The target is vertebrate nuclear transport factor 2.

Target sequence: MGDKPIWEQIGSSFIQHYYQLFDNDRTQLGAIYIDASCLTWEGQQFQGKAAIVEKLSSLPFQKIQHSITAQDHQPTPDSCIISMVADEDPIMGFHQMFLLKNINDAWVCTNDMFRLALHNFG

Starting minibinder: GEESYEEEWKRAAKESGDPEYERFYRKFKKPLRKAEEEGDDIRKIAMFDLNGKDYAFYYVRNESYYDEDVSEEDIREYRRFMRRKIREMLRAR

Modelled complex:
Amino acid sequence: MGDKPIWEQIGSSFIQHYYQLFDNDRTQLGAIYIDASCLTWEGQQFQGKAAIVEKLSSLPFQKIQHSITAQDHQPTPDSCIISMVADEDPIMGFHQMFLLKNINDAWVCTNDMFRLALHNFG
Amino acid sequence: GEESYEEEWKRAAKESGDPEYERFYRKFKKPLRKAEEEGDDIRKIAMFDLNGKDYAFYYVRNESYYDEDVSEEDIREYRRFMRRKIREMLRAR
């Protein structure tokens, strides 16, 4: 077992934290976004921390369990991290991409794109 | 009291007033009940409200439970239905 690259460590730690908040208390997601952040959610655009948290916290889930089957992480030339998540579930499958930036010694998400996966199921 | 997955689904389907959802409950309830009685893996995919209708989606991971009671097309139709409702919920304001 070798050491993972630092961007994989940071990216995977962010993903774990993100879905823990998402699944347990979406009102706390504000700490991971900034006023400059942008979310595209199933084709709908949300600009800024407040709009993003309002959308995510308003989702009427009573219970949801994410099943992350794959993650990919890349460093960018400007010292950010691209992290991509895939869930291959035939019903709840999705892709989500995060752009992570270190601001004041904290990794925050400046760009977030989410879409349910397209399937051959119809 | 204790409520089985099948009983929870039955209540949700009846209270939903969604005939399409009730039809899937009726078609898939026997495989679900059998899998639960045998202690096999059942996925509770999501529970949510959409336009005043409550949905609770279950799926038996070992699809052989479906062989006697549902066709492959029924399974595809159910998956499409669940995904459509989940997408509607994700896009709701």

All structures and effects on binding described here are computed predictions, not measurements.

## Design 1

What happens with R83E and L90R, both in the binder's fourth helix?

The design ranks lower than its parent, the starting binder, and cannot be placed reliably on the target. Binder Arg83 had hydrogen-bonded to target Ala117's backbone, while Leu90 lay against the target's Trp41, Phe61, Phe114 and Leu116. A charge probably suits that hydrophobic patch poorly, though either change could be responsible.

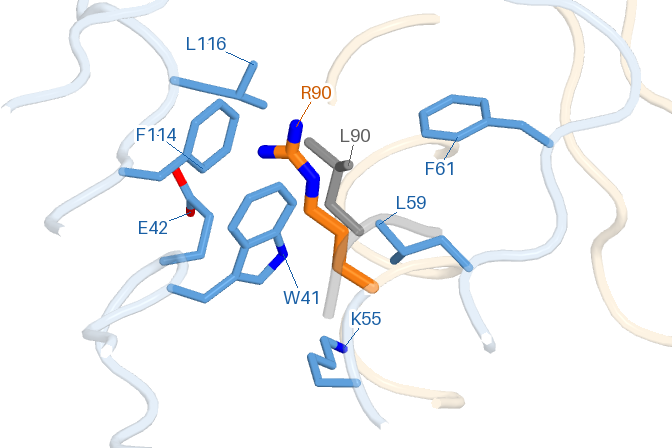
L90R laid onto the parent's pose near Trp41, Phe61 and Leu116, with the old side chain gray, the new orange and target residues blue. Throughout, dashed lines are the polar contacts of just the one model drawn; some don't hold up in repeat predictions, and the text doesn't count them.

## Design 2

How do R80M and I86S fare in the same helix?

They fall far behind in the prediction, leaving the binding mode uncertain. In the parent, Arg80 touches target Phe121 and hydrogen-bonds to its backbone, and Ile86 rests on target Met92. Methionine cannot donate that bond, and small, polar serine probably covers Met92 poorly.

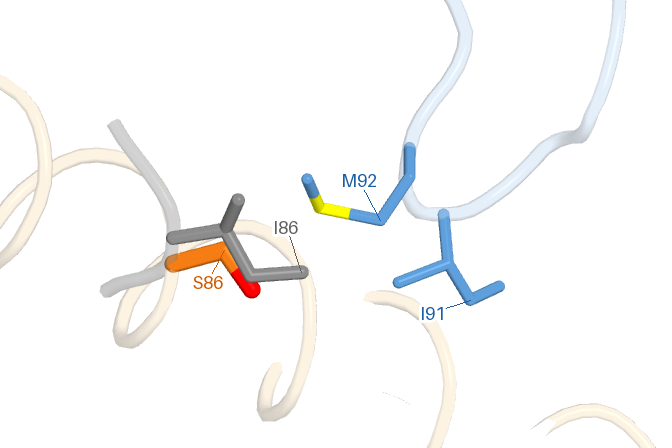
I86S beside target Ile91 and Met92.

## Design 3

What about Y59M in the second strand with R91Q in the fourth helix?

The pair is predicted to be harmful. Binder Tyr59 had touched target Ile91, and binder Arg91 had hydrogen-bonded to target Glu42 and Gln44. Without a trustworthy model of the new complex, the cause stays open.

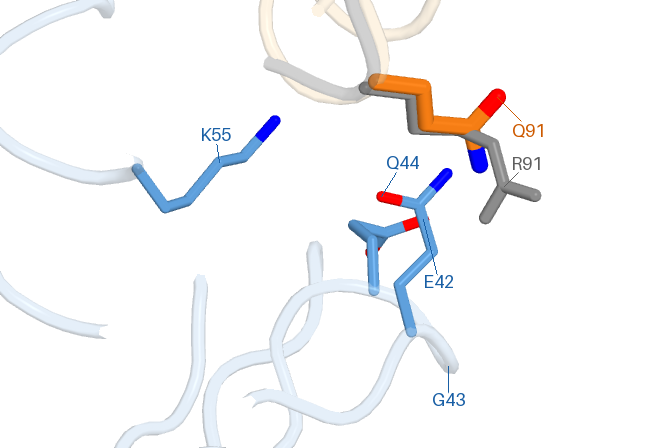
R91Q near target Glu42 and Gln44.

## Design 4

What follows from Y21F in the second helix and A46T in the first strand?

This design outperforms the parent in silico and replaces it. Binder position 21 makes no lasting contact either way. Whereas Ala46 only grazed target Lys63, Thr46 lies against target Gln62 and Lys63 and pairs with their backbone. The binder shifts, with Met47 giving up those backbone bonds and settling on target Pro60 and Phe61. Threonine's preference for strands may favor this pairing.

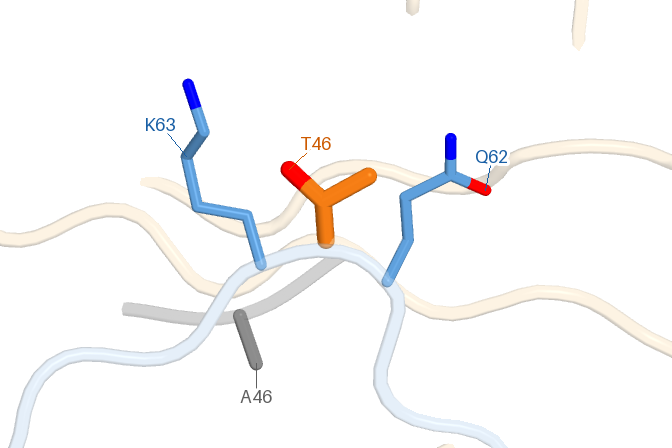
A46T beside target Gln62 and Lys63.

## Design 5

How does the binder respond to P31A in the second helix, R43K in the first strand and Y58F in the second strand?

It ranks far lower, and no reliable complex emerges. Of these binder residues, only Arg43 had a steady contact, a hydrogen bond to target Gln65's backbone. An effect on the binder's fold is possible, but the contacts cannot settle it.

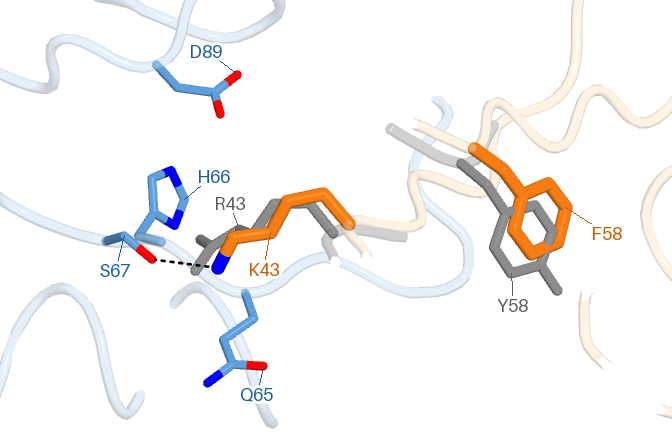
R43K and Y58F with target Gln65, Ser67 and Asp89.

## Design 6

Where do F48L in the first strand, I86V in the fourth helix and R93K at the C-terminus leave the design?

It comes out far behind in the prediction. Binder Leu48 keeps the backbone bond to target Pro60, but positions 48, 90 and 93 all stop packing against that proline. The smaller Val86 still reaches target Met92. Thinner hydrophobic packing may contribute, though no change is isolated.

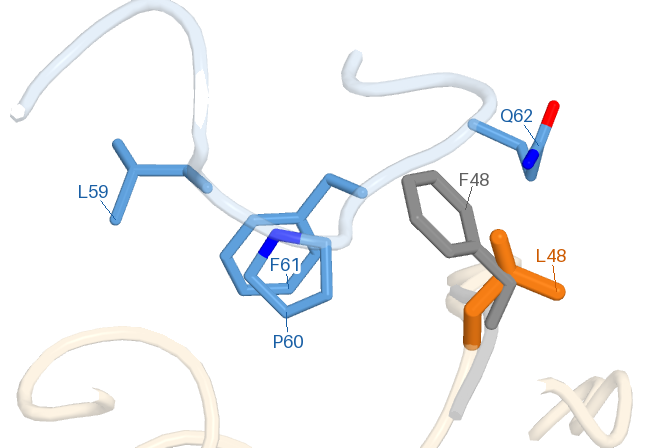
F48L near target Pro60 and Gln62.

## Design 7

What if R43K and F48V accompany L50E and N51D in the loop after the first strand?

The combination is predicted to be helpful and becomes the parent. Binder Lys43 keeps the bond to target Gln65 and adds a salt bridge to target Asp89, while the loop changes make no steady contact. Val48 keeps and loses the same contacts as Leu48 did, so that lost packing alone is unlikely to explain Design 6.

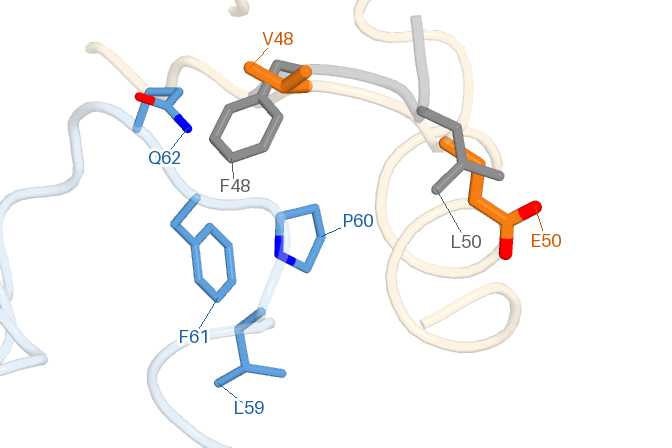
F48V and L50E with target Pro60, Phe61 and Gln62.

## Design 8

What do K44M and T46D do in the first strand?

Together they are predicted to be harmless, with no gain, so the parent stays. Binder Met44 replaces a like-charge encounter with target Lys63 by packing against it. Asp46 keeps the backbone pairing but loses threonine's additional hydrogen bond to that lysine's backbone. The effects may cancel.

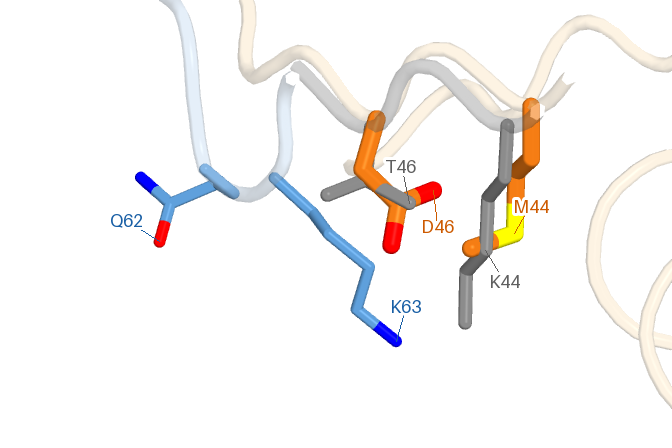
T46D and K44M beside target Gln62 and Lys63.

## Design 9

And if K44M is paired with M82Q in the fourth helix?

This design ranks higher, and both changes carry forward. Binder Met44 again lies against target Lys63, which now forms a salt bridge with binder Glu8. Gln82 touches target Ile91 as methionine did. Relieving repulsion while keeping Thr46 is a plausible explanation, although M82Q may contribute.

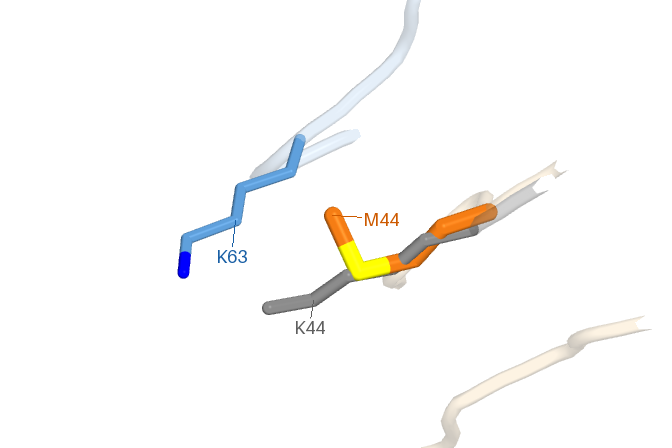
K44M beside target Lys63.

## Design 10

What comes of T46I in the first strand with L90F and R91L in the fourth helix?

The design underperforms badly in silico. Binder Ile46 keeps the strand pairing but loses threonine's additional bond to target Lys63. Phe90 gains target Trp41, Leu59 and Phe114 while leaving Met92, and Leu91 trades target Phe121 for Glu42 and Leu116. Hydrogen bonds to target Asp89 and Pro90 also disappear, so the bulkier ring may unsettle the fit.

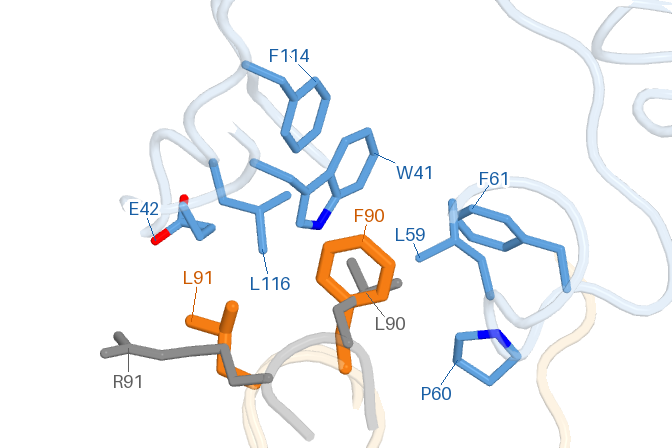
L90F and R91L among target Trp41, Glu42, Phe61 and Leu116.

## Design 11

How do K10R in the first helix and Y59N in the second strand compare with the parent?

They rank about level and are not kept. Binder position 10 has no steady contact. Asn59 merely brushes target Ile91, giving up tyrosine's packing and its hydrogen bond to target Asp89. Those contacts appear dispensable, or are offset by new ones from binder Arg79 and Arg87.

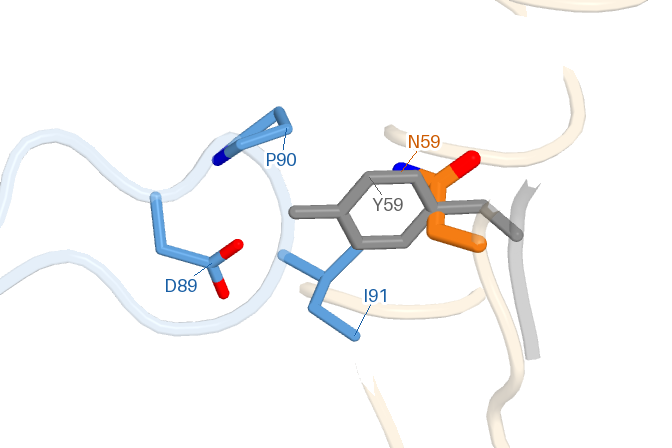
Y59N near target Asp89, Pro90 and Ile91.

## Design 12

What is the effect of M44Y in the first strand and I86Y in the fourth helix?

The pair comes out behind in the prediction. Binder Tyr44 still meets target Lys63, and Tyr86 adds target Phe61 to its contacts with Ile91 and Met92. The contacts do not explain the drop, though a large ring bearing a hydroxyl may fit awkwardly here.

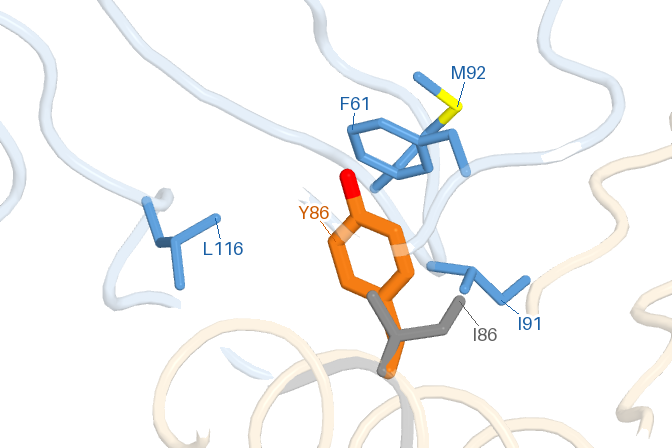
I86Y among target Phe61, Ile91 and Met92.

## Design 13

What happens when I45L and T46Q in the first strand join I86V and L90Y in the fourth helix?

They are predicted to be very harmful. Binder Leu45 adds target Ile64, but Gln46 loses the additional bond to target Lys63, Val86 leaves target Ile91, and Tyr90 exchanges target Pro60 for Trp41 and Leu59. Losing beta-branched residues may weaken the strand, and the helix may fit less well.

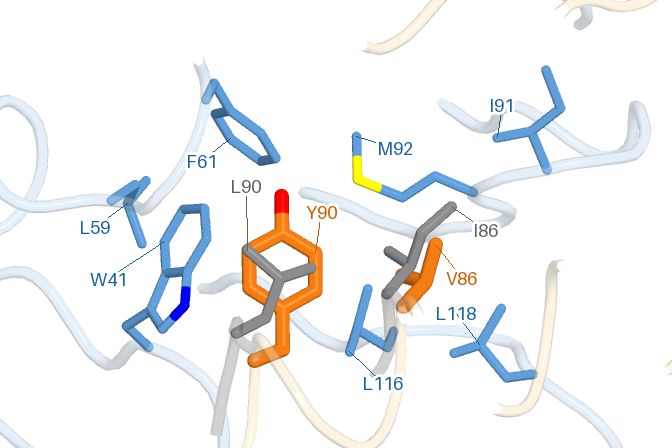
L90Y and I86V with target Trp41, Phe61 and Met92.

## Design 14

How does K43N in the first strand do alongside L90G in the fourth helix?

The design ranks lower. Binder Asn43 makes a hydrogen bond to target Asp89 in place of the salt bridge. Gly90 offers a backbone bond to target Lys55, but nothing to cover the target's Pro60, Phe61, Met92 and Leu116. Both losses could matter.

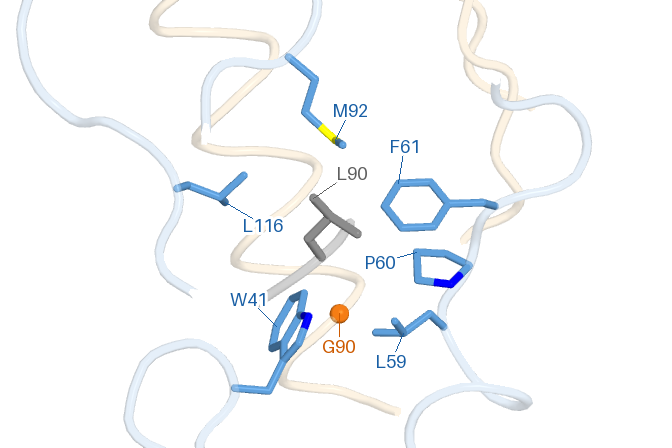
L90G near target Pro60, Phe61, Met92 and Leu116.

## Design 15

What about E38D, Y58F and F81Y, in the second helix, second strand and fourth helix respectively?

The prediction is essentially unchanged, and the parent remains. None of these binder positions steadily touches the target before or after. The tolerance suggests that Y58F alone did not cause the drop in Design 5.

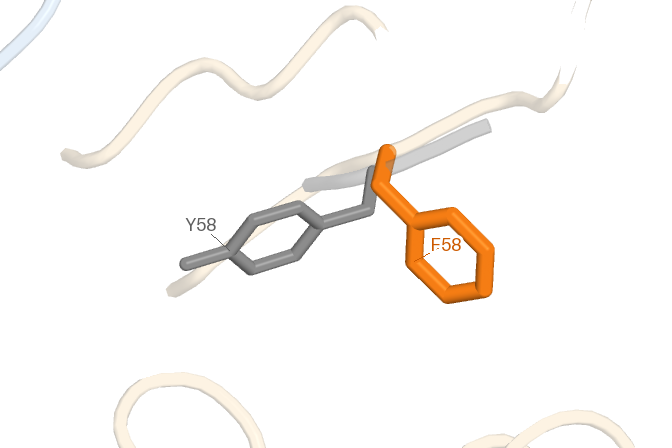
Y58F, with no target residue close enough to draw.

## Design 16

What do L90S and A92H do at the end of the fourth helix?

They underperform in silico. Binder Ser90 touches target Trp41 and makes a backbone bond to target Lys55, but abandons leucine's hydrophobic partners. Position 92 has no lasting contact either way, so losing Leu90 is the likelier cause.

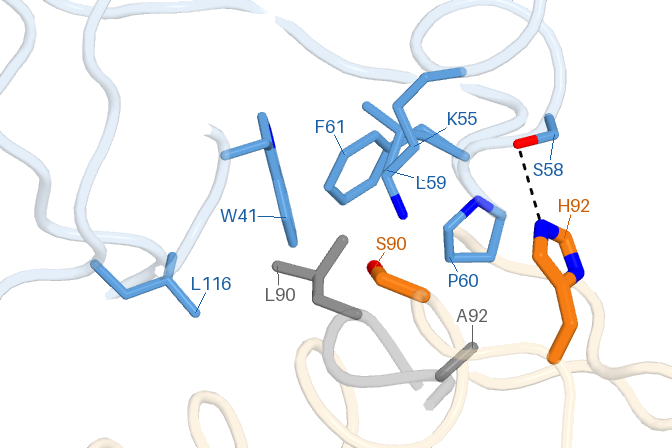
L90S and A92H near target Trp41, Lys55 and Phe61.

## Design 17

How do M47F in the first strand and R93F at the C-terminus fare?

They rank below the parent. Binder Phe47 keeps target Phe61 but loses Pro60, as does binder Leu90, while the previously unengaged position 93 reaches target Pro60 and Lys55. Flexible methionine may follow this surface better than a rigid ring.

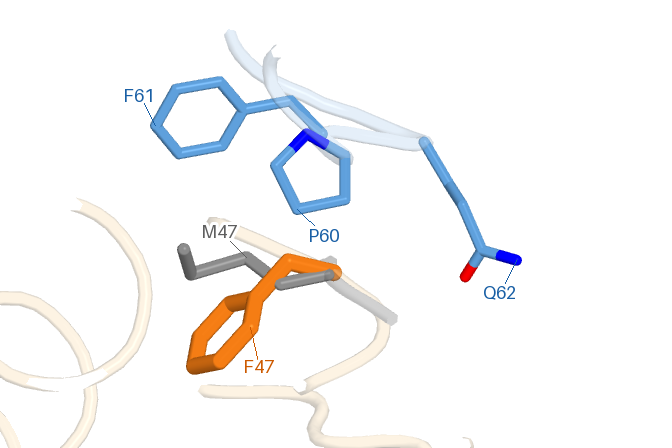
M47F beside target Pro60 and Phe61.

## Design 18

What results from R80K, R83P and R91M, all in the fourth helix?

The design comes out ahead in the prediction and becomes the parent. Binder position 80 loses only a glancing contact. Pro83 rests on target Leu118, where arginine had engaged Pro90, Ile91 and Asn120. Binder Met91 moves from target Phe121 to Trp41 and Glu42, and Lys43 gains a salt bridge to target Asp87. Proline usually strains a helix, but new nonpolar packing may compensate; no single change can take the credit.

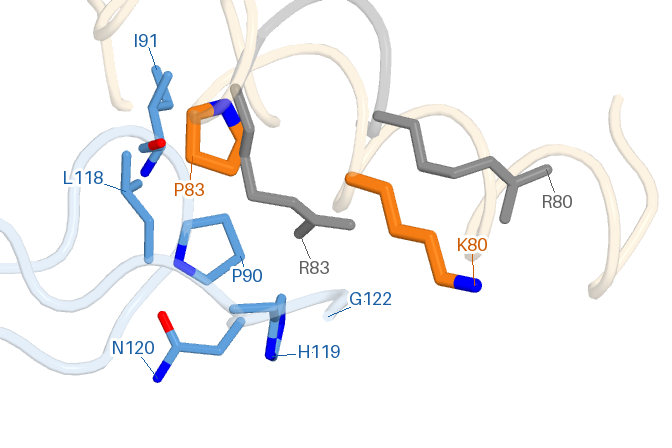
R83P and R80K with target Pro90, Ile91, Leu118 and Asn120.

## Design 19

What if the first strand takes K43M, M44H and I45S, and the fourth helix M89I?

The design ranks far lower. Binder Met43 loses lysine's salt bridge to target Asp87 and hydrogen bonds to Ser67 and Pro90. Ser45 hardly reaches the target, whereas isoleucine nestled against its Phe61, Ile64 and Met92. His44 still touches target Lys63 and Ile89 meets target Pro60, so binder positions 43 and 45 are the likelier causes.

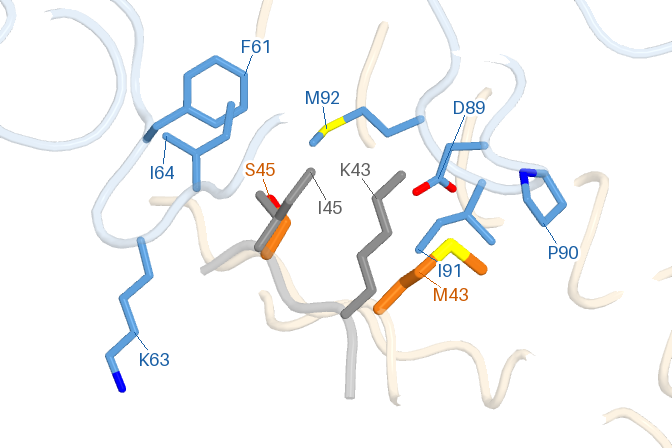
K43M and I45S with target Phe61, Ile64, Asp89 and Met92.

## The resulting binder

Design 18 is the best overall and far outperforms the start in silico. It carries Y21F, R43K, K44M, A46T, F48V, L50E, N51D, R80K, M82Q, R83P and R91M.

Final sequence: GEESYEEEWKRAAKESGDPEFERFYRKFKKPLRKAEEEGDDIKMITMVDEDGKDYAFYYVRNESYYDEDVSEEDIREYRKFQPRKIREMLMAR

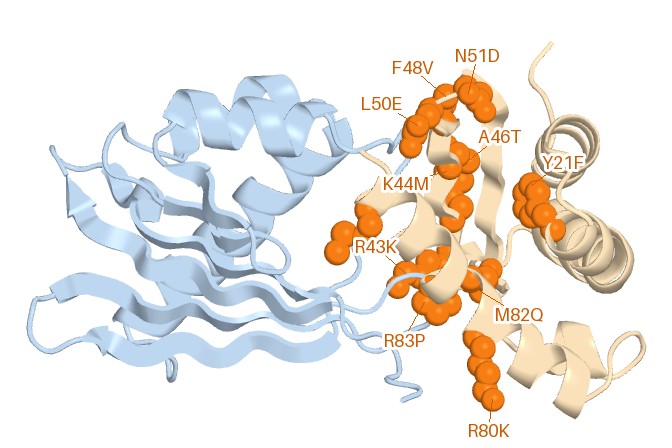
The final complex, with the target pale blue, the binder pale orange and side chains that differ from the start as orange spheres.

## What this target wants

The predictions favor a binder strand paired, through Thr46 and Val48, with the backbone of target Pro60, Gln62 and Lys63. Along that strand they favor a positive side chain at 43 near the target's Asp87 and Asp89, uncharged methionine at 44 beside target Lys63, and hydrophobic Ile45 and Met47 over target Phe61.

On the binder's fourth helix, they favor medium-sized nonpolar side chains: Ile86 on target Met92, Leu90 against target Trp41, Pro60, Phe61 and Leu116, and Met91 on target Trp41. Binder Arg87 adds a modelled salt bridge to target Glu42, while position 59 on the second strand appears more forgiving.

They argue against shrinking binder positions 86 and 90 or making them polar or aromatic, and against removing the charge at 43 or the hydrophobic bulk at 45. Because every design combines changes, these preferences for single positions remain inferences.